The chemical problem at this site is how to cover nonpolar side chains while finding partners for the acidic groups among them. The target is a bacterial SnoaL-like domain-containing protein, and the binder is a nanobody whose three variable loops are CDR1, CDR2 and CDR3. All structures and outcomes here are computed, with no experiment behind them.

Target sequence: MTPFDDPQAELAWMFLQSLCEGGDLDEGFALLSNDFTYWSIVTRTELDKKTFRRAVERRKQVFEVNIELIRCVNEGETVVVEGHCDGVSADRTRYDSPFVCIFETRDGMIISLREYSDTQSLAEVYPVACATPGRC

Starting nanobody: QVQLVESGGGLVRTGGSLRLSCAASGSISSNYLFKWYRQAPGLQREWIATIMSSDFIVYASSVEGRFTGSRENEETVYLYLNNLEPEDTAVYYCEVHETWLNLRYWGQGTQVTVSS

In silico complex, binder last:
Amino acid sequence: MTPFDDPQAELAWMFLQSLCEGGDLDEGFALLSNDFTYWSIVTRTELDKKTFRRAVERRKQVFEVNIELIRCVNEGETVVVEGHCDGVSADRTRYDSPFVCIFETRDGMIISLREYSDTQSLAEVYPVACATPGRC
Amino acid sequence: QVQLVESGGGLVRTGGSLRLSCAASGSISSNYLFKWYRQAPGLQREWIATIMSSDFIVYASSVEGRFTGSRENEETVYLYLNNLEPEDTAVYYCEVHETWLNLRYWGQGTQVTVSS
Repeated sequence: MTPFDDPQAELAWMFLQSLCEGGDLDEGFALLSNDFTYWSIVTRTELDKKTFRRAVERRKQVFEVNIELIRCVNEGETVVVEGHCDGVSADRTRYDSPFVCIFETRDGMIISLREYSDTQSLAEVYPVACATPGRC
Repeated sequence: QVQLVESGGGLVRTGGSLRLSCAASGSISSNYLFKWYRQAPGLQREWIATIMSSDFIVYASSVEGRFTGSRENEETVYLYLNNLEPEDTAVYYCEVHETWLNLRYWGQGTQVTVSS
């Protein structure tokens, strides 16, 4: 098993894991810069760090998720993570979606995340709050 | 399989200092991350620090500036606790995290008690 070759790639993957079942949000959010921004194709809105944290906390009240790494590619301070997310909603509807997350890093911190996922599958489970890996 | 032993806890007065250590054994490598947590009676376990490399350590805001982590080698890390307050009283745990497979290993903990 070969570990990540690039520390930015490991940083991005660790952050995504912190949003999932068993993850620690305080640890994950310590990896984010103060001016961190989040964007999702599902909502097409940009959130600041504080607002994004509240959204993740709300999603965890509805259901937990797990993620699986398919591959990670990076060049310099840009990291692209391809993965697969699964979970079960409060009404026992199963959520199952591939995703791509694009991270920008700077000085060992994550400064932005843009998430692309299946909008149709997520809309049926929890249209607003379930837009991100580890969010919903 | 990885096994962890924490040590260095004890009773100390307010303003005092302690050094905690965590020794790992078994199948461990340089790409495993060491983390420190603590748990006070009746509270949820609190993340304290992640030692990402010998030169890069991330701390929880509640302890930044007072606690310092270090990595001696692939199997041993320390947590230096300075300017201790009664609120720092807790069982301190070490975790080793293999990030690729998301495997986490925990120790049994070491008690730190801070008296006034």

Numbering is sequential along each chain, not an antibody scheme. Every mutation is made in the binder, on the best design so far, called the incumbent.

Problem: Trial 1 makes M52→R and S53→T in CDR2. Binder M52 rests against target M14, while S53 has no stable partner. How does the pair fare?

Solution: It is predicted to bind better and becomes the incumbent. R52 forms a salt bridge with target E10, lies against P7 and hydrogen-bonds to the F4 backbone. Since T53 makes no lasting contact here, charge pairing is the likelier cause, though neither mutation is tested alone.

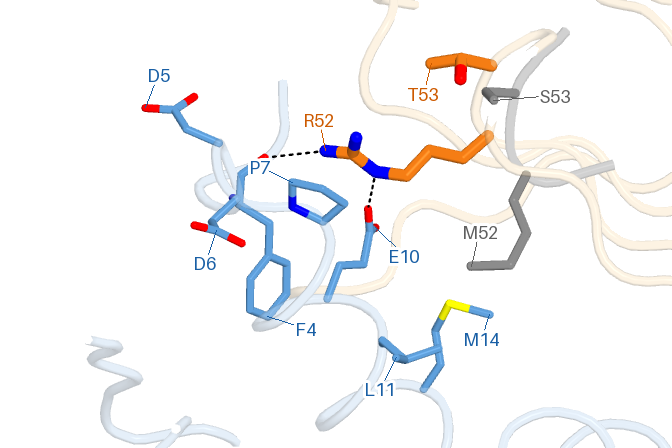
M52→R and S53→T near target F4, P7, E10 and M14, with old side chains gray, new ones orange and target residues blue. Dashes in these pictures mark polar contacts in a single prediction; the description keeps to bonds found in a majority of the models.

Problem: Binder T50 hydrogen-bonds to target E27, and binder E98 grazes target P3. What follows from T50→N and E98→D in trial 2?

Solution: The variant scores below the incumbent and is dropped. N50 keeps the hydrogen bond, D98 has no steady partner, and binder R52 leaves target P7. These small changes do not clearly explain the decline.

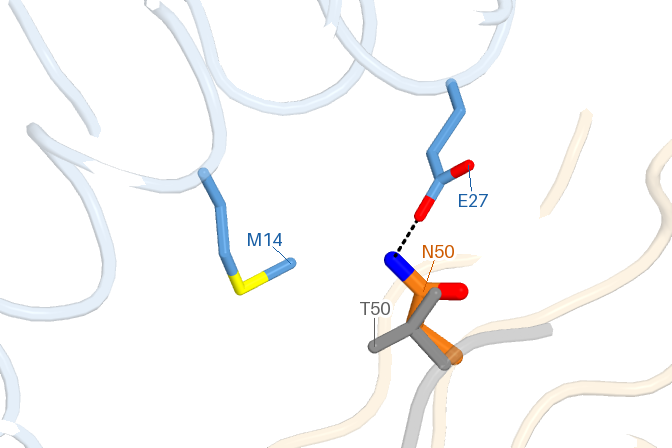
T50→N beside target M14 and E27.

Problem: Trial 3 combines S29→L, L33→E, R52→Y and E98→W. L33, in CDR1, covers target E10 and M14, and R52 pairs with that same E10. Binder S29 and E98 touch little or nothing. What happens?

Solution: The design comes out far behind in the prediction. The pose shifts, and L29 and W98 find no partners. Y52 contacts target E10, L11, M14 and L31, but the salt bridge is gone and E33 sits near target E10. Replacing attraction with repulsion there probably hurts.

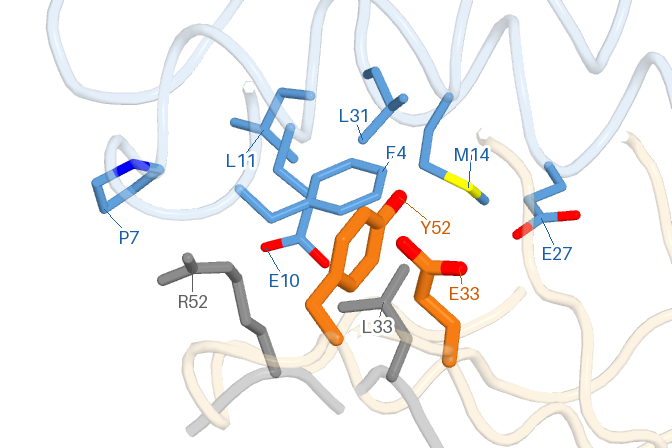
R52→Y and L33→E around target E10, L11, M14 and L31.

Problem: In CDR3, H97 brushes target Q17, while T99 hydrogen-bonds to target E10 and has backbone hydrogen bonds with W13 and Q17. How do H97→R and T99→L perform in trial 4?

Solution: The calculation favors them, and both are carried forward. R97 still only skims target Q17, while L99 lies against target E10 and M14. The pose shifts, letting binder Y37 hydrogen-bond to target D24 and binder F56 meet target M14. The gain may come from leucine's nonpolar surface, the new seating, or both.

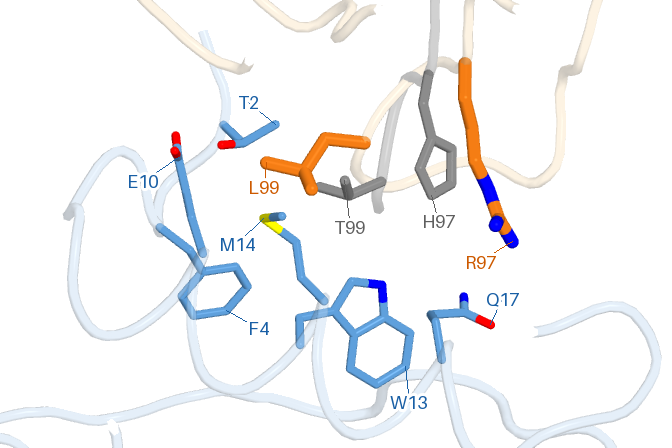
T99→L and H97→R near target E10, W13, M14 and Q17.

Problem: Trial 5 brings F56→A, W100→F, L101→S and L103→T. F56 contacts target M14 and L31, and W100 meets target F4, A9, E10, W13 and L69. Neither leucine has a steady partner. What is the result?

Solution: This set is superior by the score and becomes the incumbent. F100 spreads across target M1, T2, P3, F4, W13 and L69. S101 brushes target Q17, A56 and T103 stay clear, and binder R52 gains contacts with target P7, E10 and L11. Smaller side chains may let the loops settle, but no single mutation can take the credit.

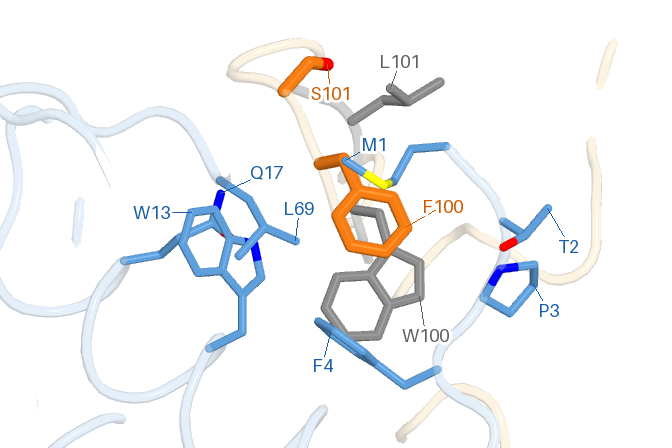
W100→F and L101→S with target M1 through F4, W13, Q17 and L69.

Problem: Binder N31 leans on target P3, and binder T50 bonds to target E27. What do N31→S and T50→S do in trial 6?

Solution: The variant scores level with the incumbent, which stays. S31 only skims target M1 and P3, while S50 retains the bond to target E27. Serine's hydroxyl apparently stands in for threonine's.

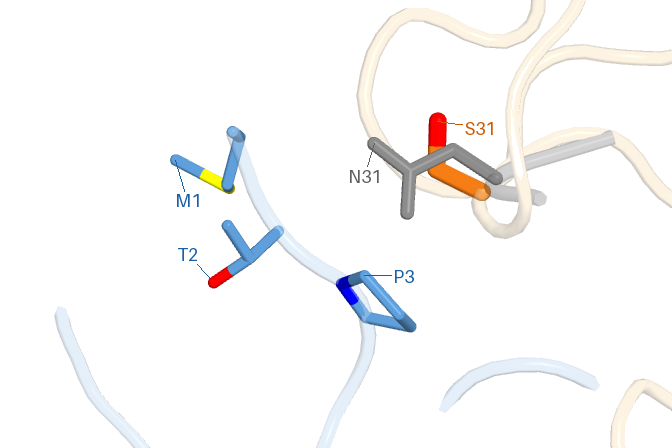
N31→S beside target M1, T2 and P3.

Problem: Trial 7 makes L33→M and K35→N. L33 rests on target M14, and K35 forms a salt bridge with target E27. How does it compare?

Solution: It is predicted to bind far worse. M33 still meets target M14, but the short, neutral N35 hardly reaches target E27, and binder Y37 loses target D24. Losing the lysine's bridge is a plausible cause, even though binder R97 now pairs with target E27.

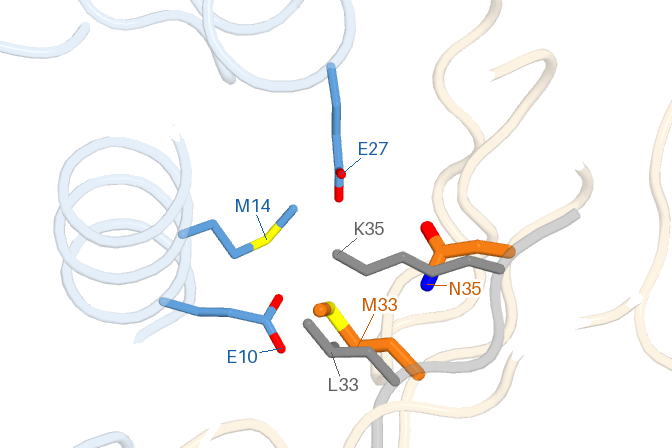
L33→M and K35→N near target E10, M14 and E27.

Problem: Trial 8 joins S30→D, L33→G, T50→S and F100→N. S30 grazes target P3, L33 covers target M14, T50 bonds to target E27, and F100 spans the target's N-terminus, W13 and L69. Where does this land?

Solution: The calculation strongly disfavors it. D30 and G33 have no stable contacts, N100 scarcely reaches target W13 and L69, and S50 keeps its bond. As T50→S is tolerated in trial 6, lost nonpolar contact is the likelier explanation.

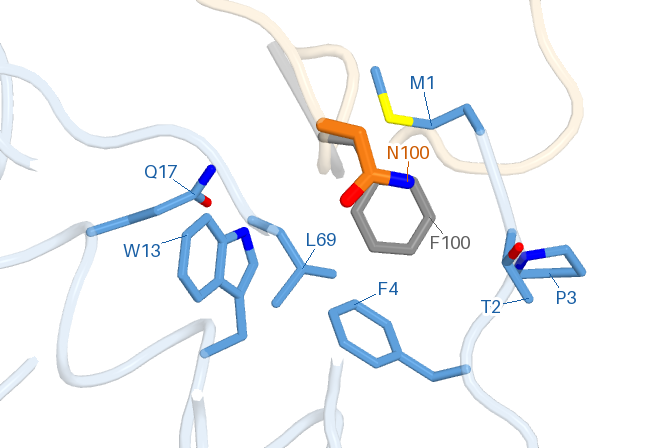
F100→N with target M1 through F4, W13 and L69.

Problem: L33 lies on target M14, and F100 on the patch around the target's N-terminus. What comes of L33→T and F100→M in trial 9?

Solution: The pair is inferior by the score. T33 loses target M14 and only brushes E10, while M100 holds just target P3, F4 and L69. Thinner nonpolar coverage at either position could be responsible.

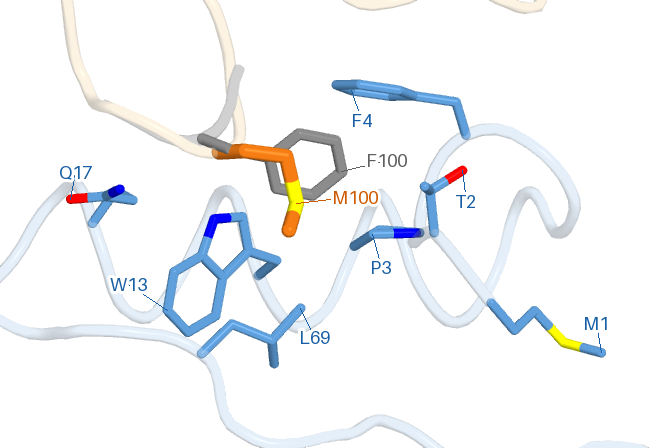
F100→M near target P3, F4, W13 and L69.

Problem: Binder K35 and T50 both engage target E27, by salt bridge and hydrogen bond respectively. How does trial 10, K35→R with T50→P, turn out?

Solution: It scores far below the incumbent. R35 keeps a salt bridge, and P50 touches target M14 and E27 without hydrogen bonding. Binder W47 gains a bond to target E27, but binder L33 loses target M14. Proline cannot donate a hydrogen bond and may distort the backbone, although arginine could also contribute.

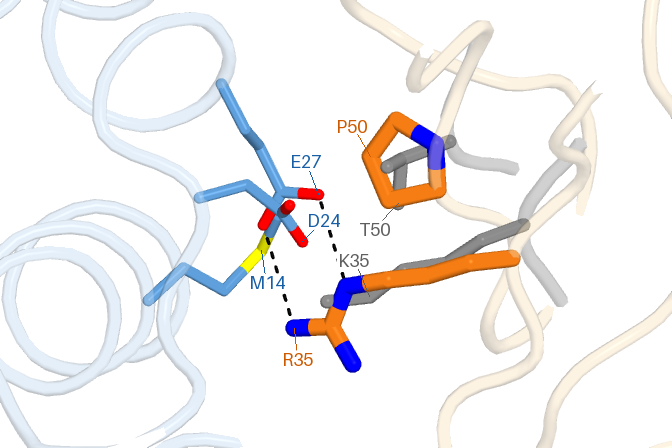
T50→P and K35→R with target M14, D24 and E27.

Problem: Trial 11 makes R52→G and L99→R. R52 bridges to target E10 and contacts P7, L11 and M14, while L99 lies against target F4, E10 and W13. What is the effect?

Solution: Predicted binding is far worse. G52 hardly meets target E10, and R99 bonds to the target's F4 backbone without replacing the salt bridge. Binder S54 now hydrogen-bonds to target E10, which seems too little to offset the lost charge pair and packing.

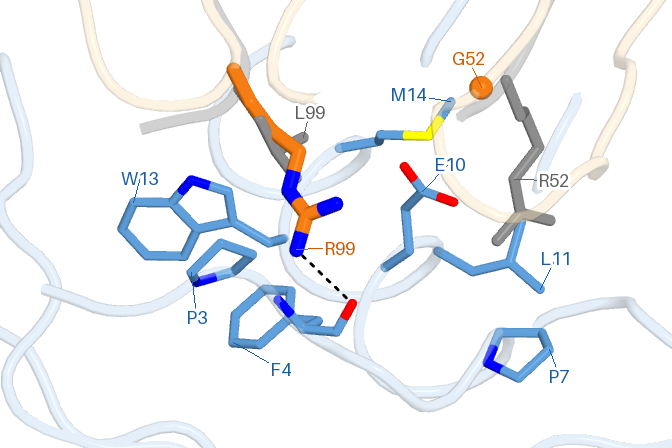
L99→R and R52→G around target F4, E10, W13 and M14.

Problem: T50 bonds to target E27, and F100 covers the target's N-terminus, W13 and L69. How do T50→H and F100→M fare in trial 12?

Solution: They fall far behind in the prediction. H50 keeps the bond and presses against target M14, E27 and L31, M100 holds only target F4 and L69, and binder Y37 loses target D24. The drop exceeds that of trial 9, which shares F100→M, suggesting that histidine crowds position 50.

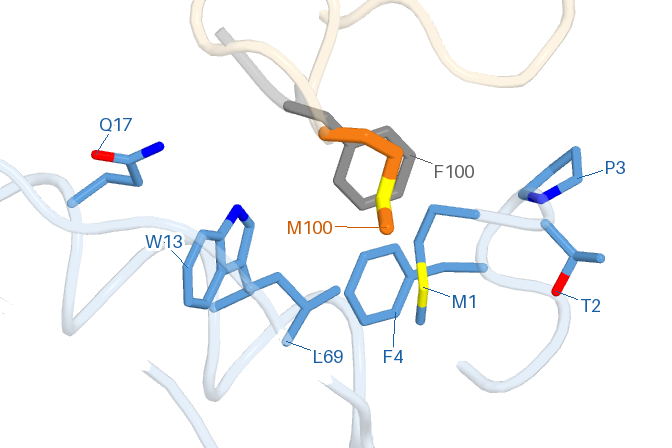
F100→M beside target M1 through F4, W13 and L69.

Problem: Trial 13 combines N31→K, L33→P, V58→M and R104→I. The old residues meet, respectively, target P3, M14, the A30 and L31 pair, and the G22 backbone. What does the calculation say?

Solution: The set is heavily disfavored. P33 and M58 touch more of the target than their predecessors, but K31 leaves target P3 and I104 loses the hydrogen bond to target G22. Binder Y37, W47 and L99 also lose contacts, perhaps because proline reshapes CDR1, but the causes cannot be separated.

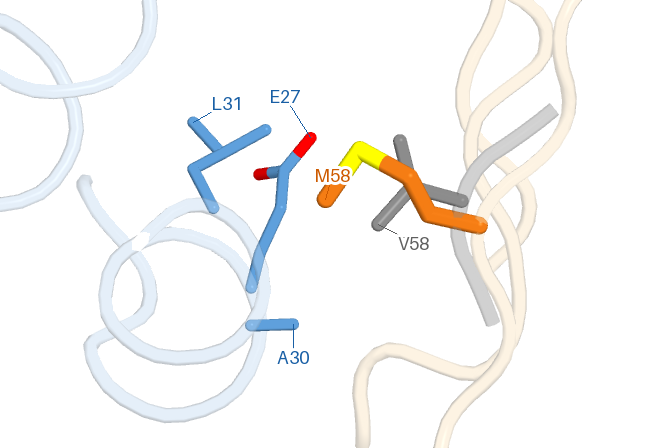
V58→M near target E27, A30 and L31.

Problem: N31 rests on target P3, and R97 skims target Q17 and G22. What do N31→Q and R97→Y bring in trial 14?

Solution: Predicted binding is about the same, so the incumbent remains. Q31 grazes target F4, and Y97 grazes target Q17. Binder Y37 loses target D24 while binder L99 gains contact with target M14 and Q17, so the changes may cancel.

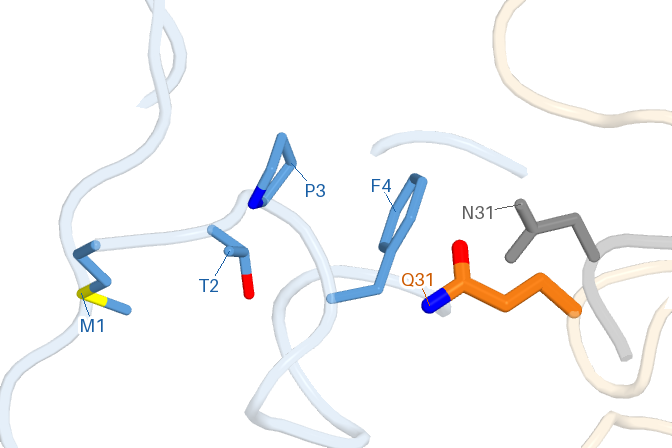
N31→Q beside target M1 through F4.

Problem: Trial 15 makes L99→M and F100→V. L99 contacts target F4, E10, W13 and Q17, and F100 spans target M1 through F4, W13 and L69. How does it rank?

Solution: The score is roughly unchanged, and the pair is not adopted. M99 keeps target F4, E10 and the backbone bond with W13, while V100 touches only target P3. The contacts do not explain why losing the ring costs so little.

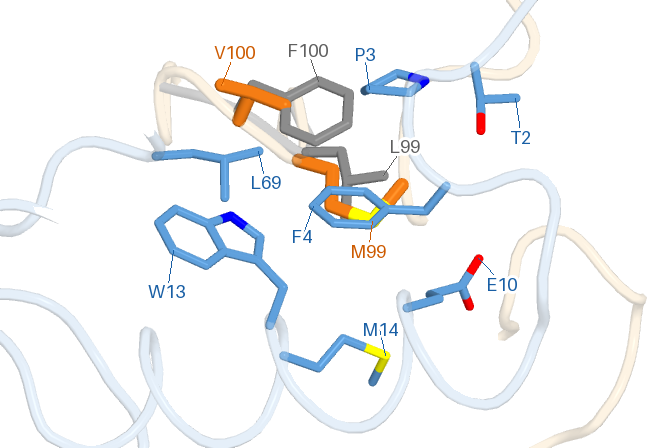
L99→M and F100→V with target P3, F4, E10, W13 and L69.

Problem: Trial 16 tries S30→I, K35→Y, R52→Y and L99→V. S30 brushes target P3, K35 and R52 pair with target E27 and E10, and L99 meets target F4, E10 and W13. What results?

Solution: The variant scores below the incumbent. I30 stays peripheral, and V99 lies against target P3 and M14. Both tyrosines still touch their glutamates, but without a positive charge, and the two lost salt bridges probably account for the decline.

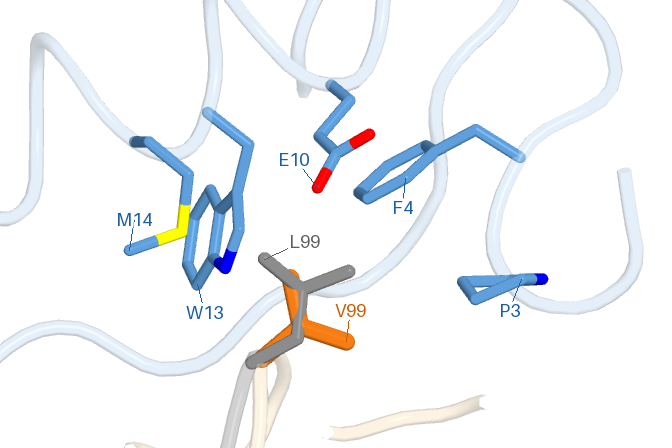
L99→V near target P3, F4, E10, W13 and M14.

The best design is the incumbent from trial 5, carrying M52→R, S53→T, F56→A, H97→R, T99→L, W100→F, L101→S and L103→T. It is predicted to bind far better than the start, and its interface is modelled with confidence.

Final nanobody: QVQLVESGGGLVRTGGSLRLSCAASGSISSNYLFKWYRQAPGLQREWIATIRTSDAIVYASSVEGRFTGSRENEETVYLYLNNLEPEDTAVYYCEVRELFSNTRYWGQGTQVTVSS

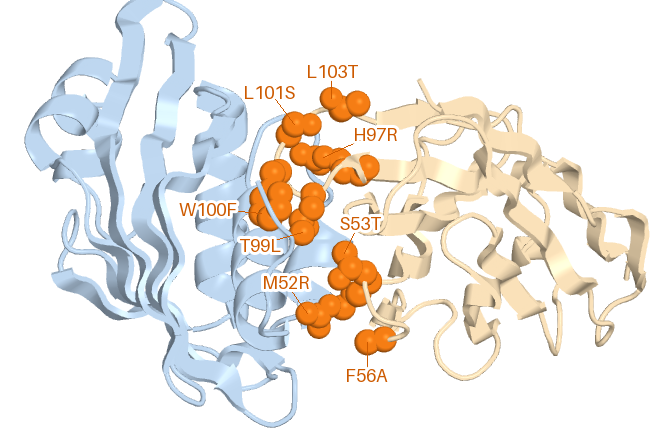
The final complex, with the target pale blue, the binder pale orange and side chains that differ from the start as orange spheres.

What this target wants must be inferred from grouped mutations. The predictions favor a positive partner for each of two glutamates: binder R52 for target E10, and binder K35 for target E27, supported by a small hydroxyl side chain, threonine or serine, at binder position 50. They also favor nonpolar cover, with binder L33 on target M14 and leucine or methionine at position 99 against target F4 and E10. Binder F100 covers the target's N-terminal patch broadly, though valine is tolerated alongside M99, and position 31 accepts serine or glutamine.

The disfavored designs suggest what to avoid in the binder: removing either positive charge, putting proline or a larger side chain at 50, placing arginine at 99, or replacing L33, especially with an acid that faces target E10.